A tryptophan, one helical turn from another, is the most distinctive residue of this site on a phycobilisome polypeptide from an unclassified Synechococcus. The binder was an antibody Fv. Every structure and outcome here was computed, and none was measured in an assay.

Target: MQSKEIQKLCEQAQVCGLQHNHHIPEELRKRINIADTSKQQLCPDDVNQICRWSGTDPSAIAALQEAAEHLVNQTKTQLIKNHPELILPGGGLHPEQRAEACWRDCWNFLRVCIYAVASSCPHCTDDEGMKAVRALYAFMAVPMHGMNLALETLEELCKTRLDATSNRKEAECAQQAFQHMREQLNQTSMNSC

Starting design: VH: EVQLLESGGGLVQPGGSLRLSCAASGFTIFNVPMNWVRQAPGKGLEWVSSIASFGDTTYYADSVKGRFTISRDNSKNTLYLQMNSLRAEDTAVYYCAGEPTFSFADVWGQGTTVTVSS VL: DIQMTQSPSSLSASVGDRVTITCRSSQRVEGYYNWYQQKPGKAPKLLIFVAFVLQSGVPSRFRGSGSETDFTLTISGLQPEDSATYYCQQDLTSPLTFGGGTKVEIK

Predicted structure:
């Protein structure tokens, strides 16, 4: 019964670590940090500045941001259609509160993935922030099978969209970013408590 | 600043209709499960309806099924409750609210009053 | 449907007292229940979610505890501003039912 410890983990939990990546110019790191702190997408100015530096296509980033909510909805719909057992009693996305947390987390991971693609930096996570996320997932008994299927579905939807517009560099970066985020999320460092 | 503001309440006769609105600012209602909760005069809180995040899945209390419809317009960032075939027992203050989660602050509007009487 | 039975319906206590409010669910809710505080003329305010986690900004004198179907809200060292009505709610499954409420008055 460690209410204060759980509250502290909620405050520490963070996906994005790009604000600490010194390969990114300081002024761009500050813009990413402002967006991440408020849990917002990149504004058009930031997209343009970051993409100019990284050599990525700002139109592809803008389009991905415009589609982001729809992509999470597609992930939700496809996962429930293809794996209906997940939302039944005993499934990884049951009860309904657990499913809602999964969609929220898909949104948060996609947001950070978009920052990663814009900056061409797929190793986009904060080590300490992800340690707190893993601890919260362990406390919540998040069934990683369901969460991993959701993130894999979202990864494929993002890659397919970018491939369809011939943004192969951006598509590869998105794939690498999702793979990295899943690796960080699935570390067995829960024994490091 | 995260806020919810209800409107559209008023006095209506039994059998009538009203549409409640809940305008959200500071967050996107599509990304958050949203609820209507009501409170009759001198009574406790009663959940009325929910709409899930990222989709169109809706839920209703048995007392309102078939009469009330929850919806949202994402372009206006506004939640709605269409109330038809109103009855005296629907008289209450109606609140819109976001569901509590680890990642979201609990958000409630001030409420809007619906009075159903002859 | 999961029914939430809350007791007492009202209580009166002095500043500094320890106050306990209980809630019982008709089915196991797996820790998916919340506590709300409501002052007259105001919207409810979340105090505790997922059984025992304090919402940010809630004083540490509030504590949630309980088992599979029996839950308590404890206020240790009651303050004048704690005069309100308290509600439990389960959010495991729809309908997201509330308890009947407990009015806490300061003597």
């Amino acid at each position: 019964m460690q209410s204060k410890e759980i509250q502290k983990l909620c405050e520490q939990a963070q996906v994005c670590g790009l604000q600490h990546n010194h390969h990114i110019p300081e002024e761009l790191r500050k813009r990413i940090n402002i967006a991440d702190t408020s849990k917002q997408q990149l504004c058009p100015d930031d997209v343009n500045q970051i993409c100019r530096w990284s050599g990525t296509d700002p139109s592809a980033i803008a389009a991905l941001q415009e589609a982001a909510e729809h992509l999470v909805n597609q992930t939700k719909t496809q996962l429930i259609k293809n794996h209906p057992e997940l939302i039944l009693p005993g499934g990884g996305l049951h009860p309904e509160q657990r499913a809602e947390a999964c969609w929220r987390d898909c949104w948060n991971f996609l947001r950070v993935c978009i920052y990663a693609v814009a900056s061409s930096c797929p190793h986009c996570t904060d080590d300490e922030g992800m340690k707190a996320v893993r601890a919260l997932y362990a406390f919540m008994a998040v069934p990683m099978h369901g969460m991993n299927l959701a993130l894999e579905t979202l990864e494929e939807l993002c890659k397919t969209r970018l491939d369809a517009t011939s943004n192969r560099k951006e598509a590869e970066c998105a794939q690498q970013a999702f793979q990295h985020m899943r690796e960080q999320l699935n570390q067995t460092s829960m024994n490091s408590c | 600043e995260v806020q919810l503001l209800e409107s559209g309440g008023g006095l209506v006769q039994p059998g009538g209709s009203l549409r409640l609105s809940c305008a959200a600012s500071g967050f996107t209602i599509f990304n958050v499960p949203m609820n209507w909760v009501r409170q009759a005069p001198g009574k406790g809180l009663e959940w009325v309806s929910s709409i899930a995040s990222f989709g169109d899945t809706t839920y209703y209390a048995d007392s309102v099924k078939g009469r009330f419809t929850i919806s949202r317009d994402n372009s206006k960032n506004t939640l709605y409750l269409q109330m038809n075939s109103l009855r005296a027992e629907d008289t209450a203050v109606y609140y819109c609210a976001g569901e509590p989660t680890f990642s979201f602050a609990d958000v409630w509007g001030q409420g809007t009053t619906v009075t159903v009487s002859s | 449907d999961i029914q939430m039975t809350q007791s007492p319906s009202s209580l009166s206590a002095s500043v500094g007292d320890r106050v306990t409010i209980t809630c019982r669910s008709s089915q196991r809710v797996e820790g998916y229940y919340n506590w709300y505080q409501q002052k007259p003329g105001k919207a409810p305010k979340l105090l505790i979610f997922v059984a025992f986690v304090l919402q940010s900004g809630v004083p540490s004198r509030f504590r949630g505890s309980g088992s599979e179907t029996d839950f308590t809200l404890t206020i240790s060292g009651l303050q004048p501003e704690d005069s309100a009505t308290y509600y439990c709610q389960q959010d495991l499954t729809s309908p997201l039912t509330f308890g009947g409420g407990t009015k806490v008055e300061i003597k």

H: and L: mark the binder's heavy and light chains, each numbered sequentially, and unprefixed residues are the target's.

The first trial put leucine in place of H:Phe104, aspartate in place of L:Tyr32, phenylalanine in place of L:Leu54 and isoleucine in place of L:Leu92. Together they yielded a far looser predicted binder. No reliable pose emerged, leaving the cause open, although aspartate removed a ring that had rested on Pro95 and Gln97.

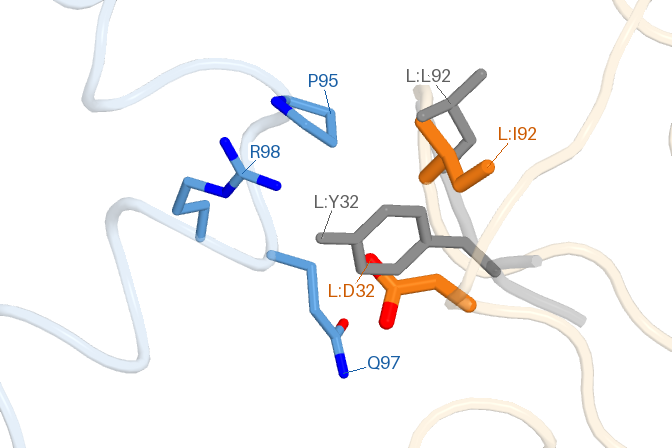
Isoleucine at L:92 and aspartate at L:32, laid onto the earlier pose near Pro95, Gln97 and Arg98, with old side chains gray, new ones orange and target residues blue. Here and below, any dashes link polar atoms that lie close in one sampled model; the text goes by what most predictions agree on, which may be fewer bonds.

With phenylalanine in place of H:Asn31, tyrosine in place of H:Phe54, leucine in place of L:Tyr32 and proline in place of L:Leu92, predicted affinity fell steeply. The pose was again uncertain. H:Asn31 had hydrogen-bonded to Glu69, which phenylalanine's side chain cannot do, and H:Phe54 had nestled against Val72, Trp103 and Trp107, perhaps leaving little room for a hydroxyl.

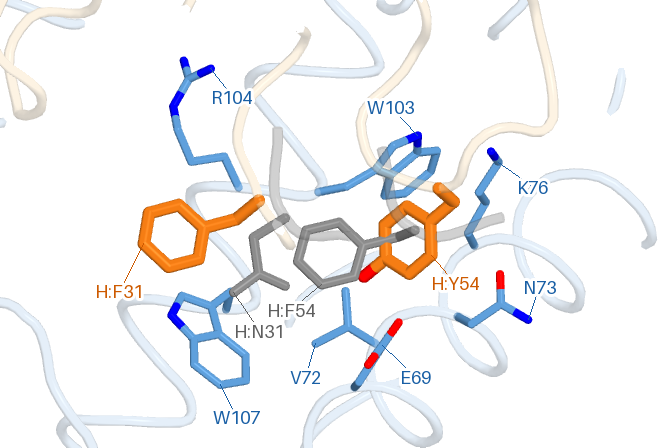
Tyrosine at H:54 and phenylalanine at H:31, near Glu69, Trp103 and Trp107.

The next variant had valine in place of H:Tyr59, phenylalanine in place of L:Tyr32, alanine in place of L:Asp91 and glutamine in place of L:Leu92. Its modelled grip neither tightened nor loosened. Valine gave up tyrosine's hydrogen bond to Glu96, perhaps offset by a new salt bridge between H:Asp56 and Lys76. Phenylalanine still lay against Gln97, hinting that a ring suited L:32.

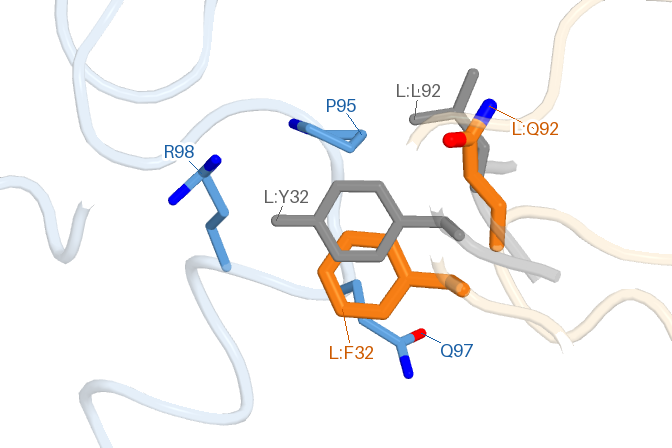
Phenylalanine at L:32 and glutamine at L:92, beside Pro95 and Gln97.

Isoleucine in place of H:Phe102, histidine in place of H:Phe104, leucine in place of L:Phe52 and arginine in place of L:Ser56 yielded a predicted equivalent of the starting design. Isoleucine kept the nonpolar contacts with Cys10 and Met140 and added Leu136, while leucine lost the packing on Phe139. Histidine and arginine made no lasting contact.

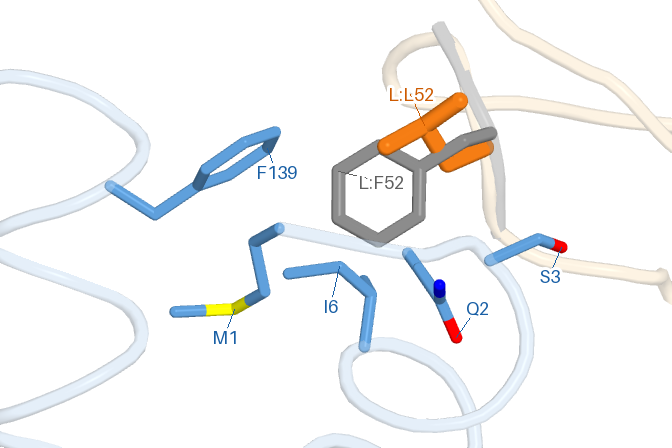
Leucine at L:52 near Ser3, Ile6 and Phe139, with the old binder laid onto the new pose.

Given tyrosine in place of both H:Phe30 and L:Phe52, and isoleucine in place of L:Leu92, expected affinity stayed put. H:Tyr30 kept Glu69 but lost Asn73. L:Tyr52 hydrogen-bonded to the Met1 backbone, and L:Ile92 paired its backbone with those of Glu96 and Gln97. New hydrogen bonds may merely repay the cost of displacing water.

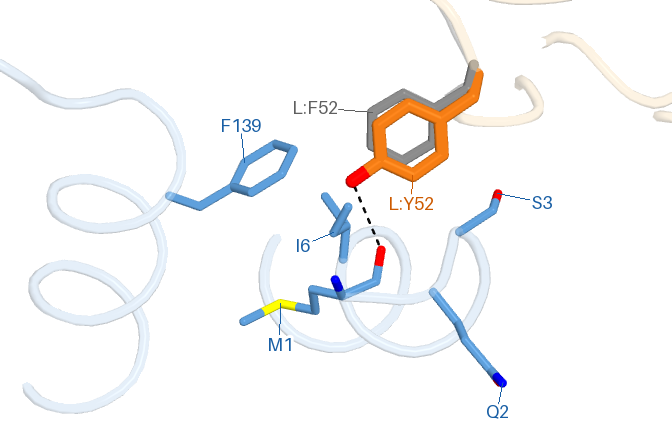
Tyrosine at L:52, near Met1, Ile6 and Phe139.

With leucine in place of both H:Ala52 and H:Phe102, and alanine in place of L:Leu92, the modelled grip tightened, and this became the best design so far. H:Leu52 lay against Glu96 and Glu100, where alanine had only grazed the target, plausibly filling a gap. H:Leu102 added Phe139 to its nonpolar neighbors, and L:Ala92 made the same backbone pairing as isoleucine had. Their separate contributions remained unknown.

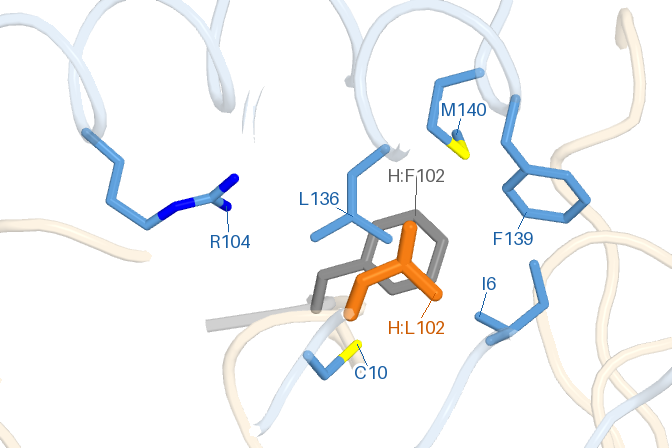
Leucine at H:102, among Cys10, Phe139 and Met140.

Lysine in place of L:Gly31, applied to this new design, yielded a tighter predicted binder and was carried forward. Glycine had made no stable contact, whereas lysine lay along Phe139 and hydrogen-bonded to its backbone. A long hydrocarbon stem tipped with an amine probably suited both jobs. Nearby, L:Val50 met Phe139 and L:Tyr32 bonded to Arg98.

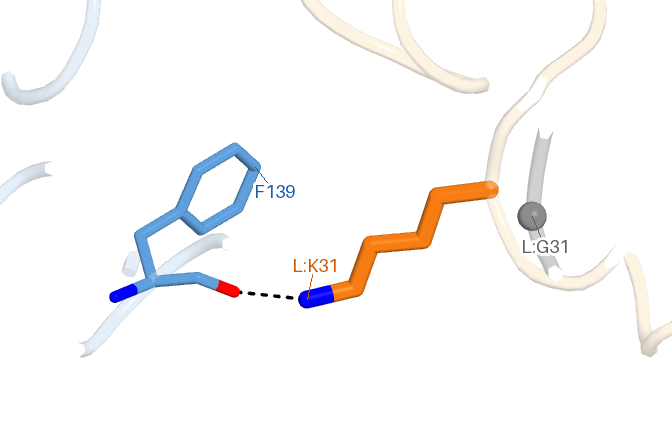
Lysine at L:31, beside Phe139.

With lysine in place of H:Phe30, histidine in place of H:Ser53, serine in place of L:Leu54 and tyrosine in place of L:Gln55, predicted affinity dropped sharply. Lysine traded Glu69 for Trp107, and L:Ser54 preserved the backbone bonds to Ser3 and Gln7. Histidine still bonded to Glu100 but lost serine's backbone bonds to Lys76 and Glu100, suggesting that its bulk displaced the loop.

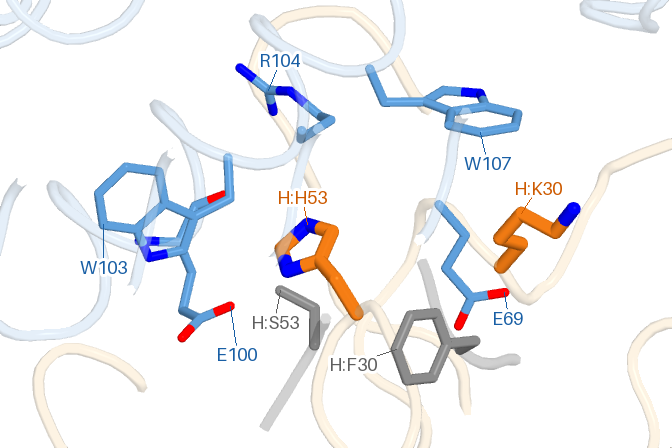
Histidine at H:53 and lysine at H:30, near Glu69, Glu100 and Trp107.

The modelled grip of a variant with glutamine in place of H:Thr28 matched that of the best design so far. Threonine had brushed Glu69, and glutamine only skimmed Gln40 and Trp107. Elsewhere, H:Phe30 gained Trp107, H:Phe54 bonded to Lys76 and H:Asn74 to Glu69, while H:Asn31 lost Trp107.

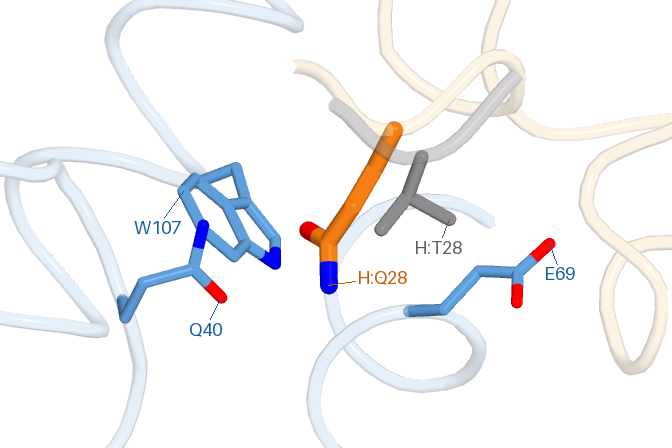
Glutamine at H:28, near Gln40, Glu69 and Trp107.

Arginine in place of H:Ser53, isoleucine in place of H:Leu102 and valine in place of L:Leu54 yielded a much looser predicted binder. Arginine formed a salt bridge with Glu100 but, like histidine, forfeited the backbone bonds, and H:Phe54 slipped off Glu69 and Trp107. Valine lost the bond to Gln7, while isoleucine packed against Cys10, Leu136 and Met140. Crowding at H:53 was a plausible cause, though both variants altered there had also changed L:Leu54.

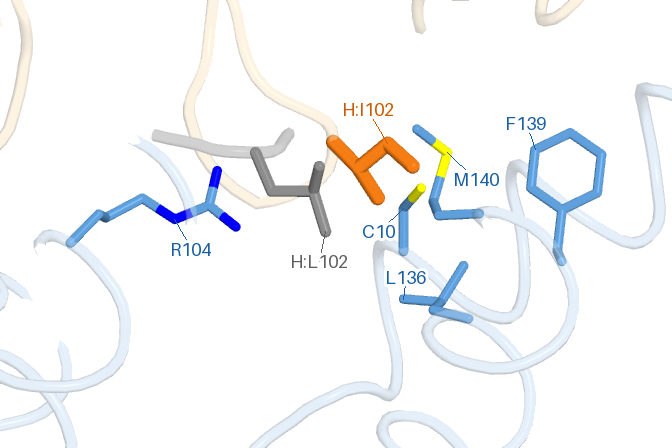
Isoleucine at H:102, among Cys10, Leu136 and Met140.

With glutamine in place of H:Thr28, threonine in place of H:Asn31, phenylalanine in place of H:Glu99 and isoleucine in place of L:Phe52, expected affinity increased, and all four were kept. Isoleucine exchanged Ser3 for the nonpolar Ile6 while holding Phe139. Threonine retained Trp107 but released Glu69, and H:Phe99 had no persistent target contact. The gains elsewhere had also appeared with glutamine alone, so the contacts did not clearly explain the improvement.

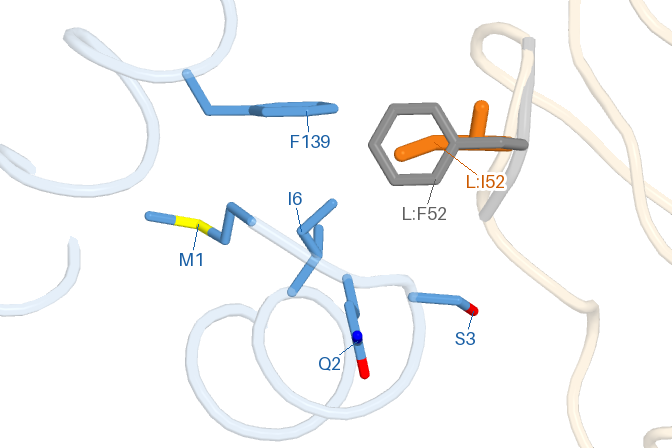
Isoleucine at L:52, near Ile6 and Phe139.

With aspartate in place of H:Ser103, leucine in place of L:Tyr33 and alanine in place of L:Ser94, the modelled grip held level. Aspartate turned a hydrogen bond with Arg104 into a salt bridge, but sat near the like-charged Asp105. Alanine lost serine's bonds to Glu96, and H:Thr101 let go of Arg104, so gains and losses may have cancelled.

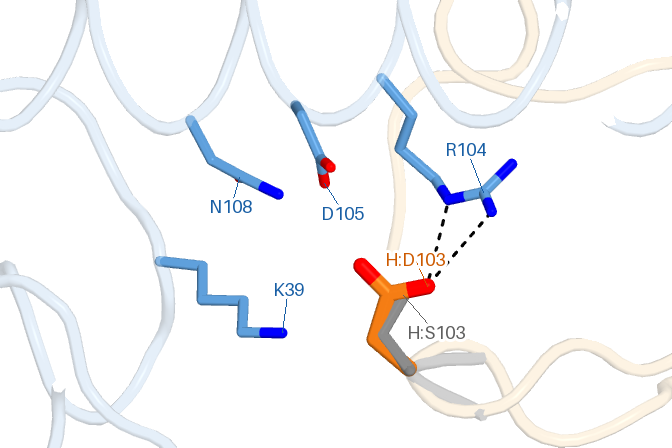
Aspartate at H:103, near Arg104 and Asp105.

Asparagine in place of H:Gln28 yielded a predicted equivalent of the best design so far. Both amides only grazed Trp107, as befitted a position on the rim of the interface.

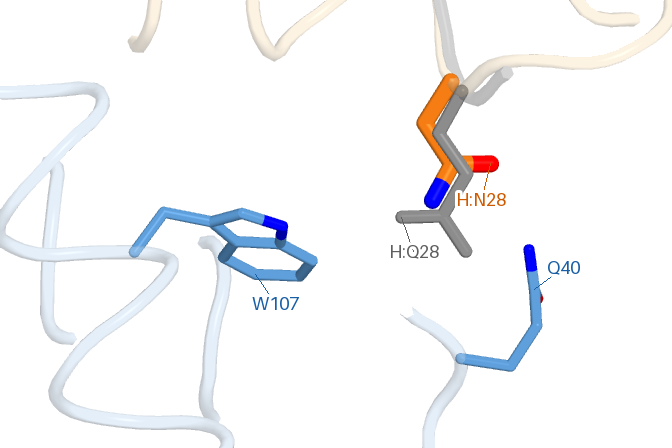
Asparagine at H:28, near Gln40 and Trp107.

With asparagine in place of L:Ala92, computed affinity was essentially unchanged. The contact with Pro95 and the backbone bond to Gln97 survived, though the bond to Glu96 did not. This position seemed to tolerate several side chains.

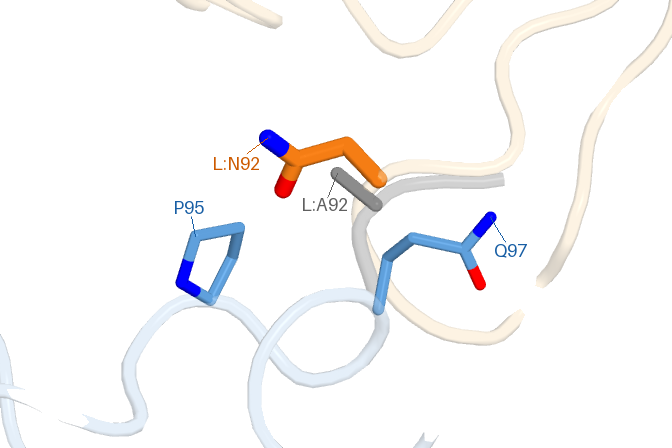
Asparagine at L:92, beside Pro95 and Gln97.

The modelled grip of a variant with tyrosine in place of L:Val53 loosened greatly. Tyrosine kept valine's contact with Ile6 and added Ser3, but L:Lys31, L:Val50 and L:Ile52 all lost their packing on Phe139. The larger ring probably wedged the light chain away from that patch.

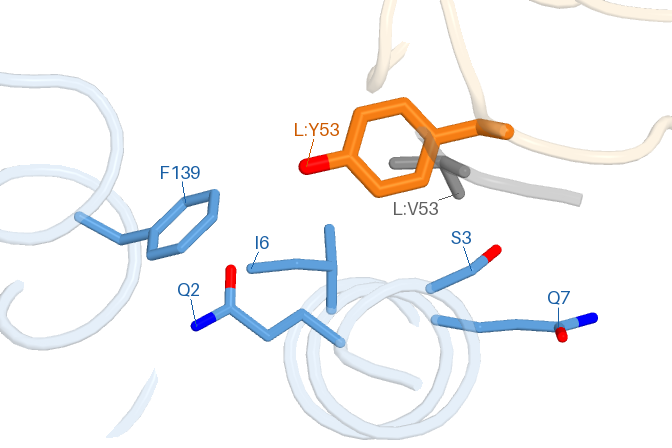
Tyrosine at L:53, near Ser3, Ile6 and Phe139.

The best design overall carried H:Gln28, H:Thr31, H:Leu52, H:Phe99, H:Leu102, L:Lys31, L:Ile52 and L:Ala92. It was predicted to bind far more tightly than the start, with a confidently modelled interface.

Final design: VH: EVQLLESGGGLVQPGGSLRLSCAASGFQIFTVPMNWVRQAPGKGLEWVSSILSFGDTTYYADSVKGRFTISRDNSKNTLYLQMNSLRAEDTAVYYCAGFPTLSFADVWGQGTTVTVSS VL: DIQMTQSPSSLSASVGDRVTITCRSSQRVEKYYNWYQQKPGKAPKLLIFVAIVLQSGVPSRFRGSGSETDFTLTISGLQPEDSATYYCQQDATSPLTFGGGTKVEIK

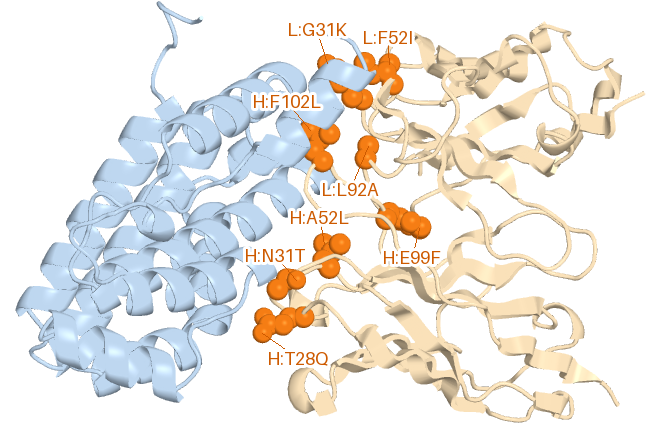
The whole final complex, with the target pale blue, the binder pale orange and the side chains that differ from the start as orange spheres.

Against this target, the predictions favored covering two nonpolar patches. H:Phe54 lay on Val72, Trp103 and Trp107, supported by H:Phe30. Aliphatic side chains at H:102, L:50, L:52 and L:53 covered the patch formed by Ile6, Cys10, Leu136, Phe139 and Met140. Lysine at L:31, against Phe139, was the only substitution shown to improve predicted binding by itself.

Between these patches, the favored designs had leucine at H:52 and serine at H:53 against Glu100, a hydrogen-bond partner for Arg104 at H:103, an aromatic ring at L:32, and backbone pairing from L:92 to Gln97.

The predictions argued most clearly against a bulky ring at L:53. Large side chains at H:53, nonaromatic ones at L:32 and replacements of L:Leu54 also looked risky, though they were tried only alongside other substitutions. A new salt bridge was no guarantee of tighter predicted binding.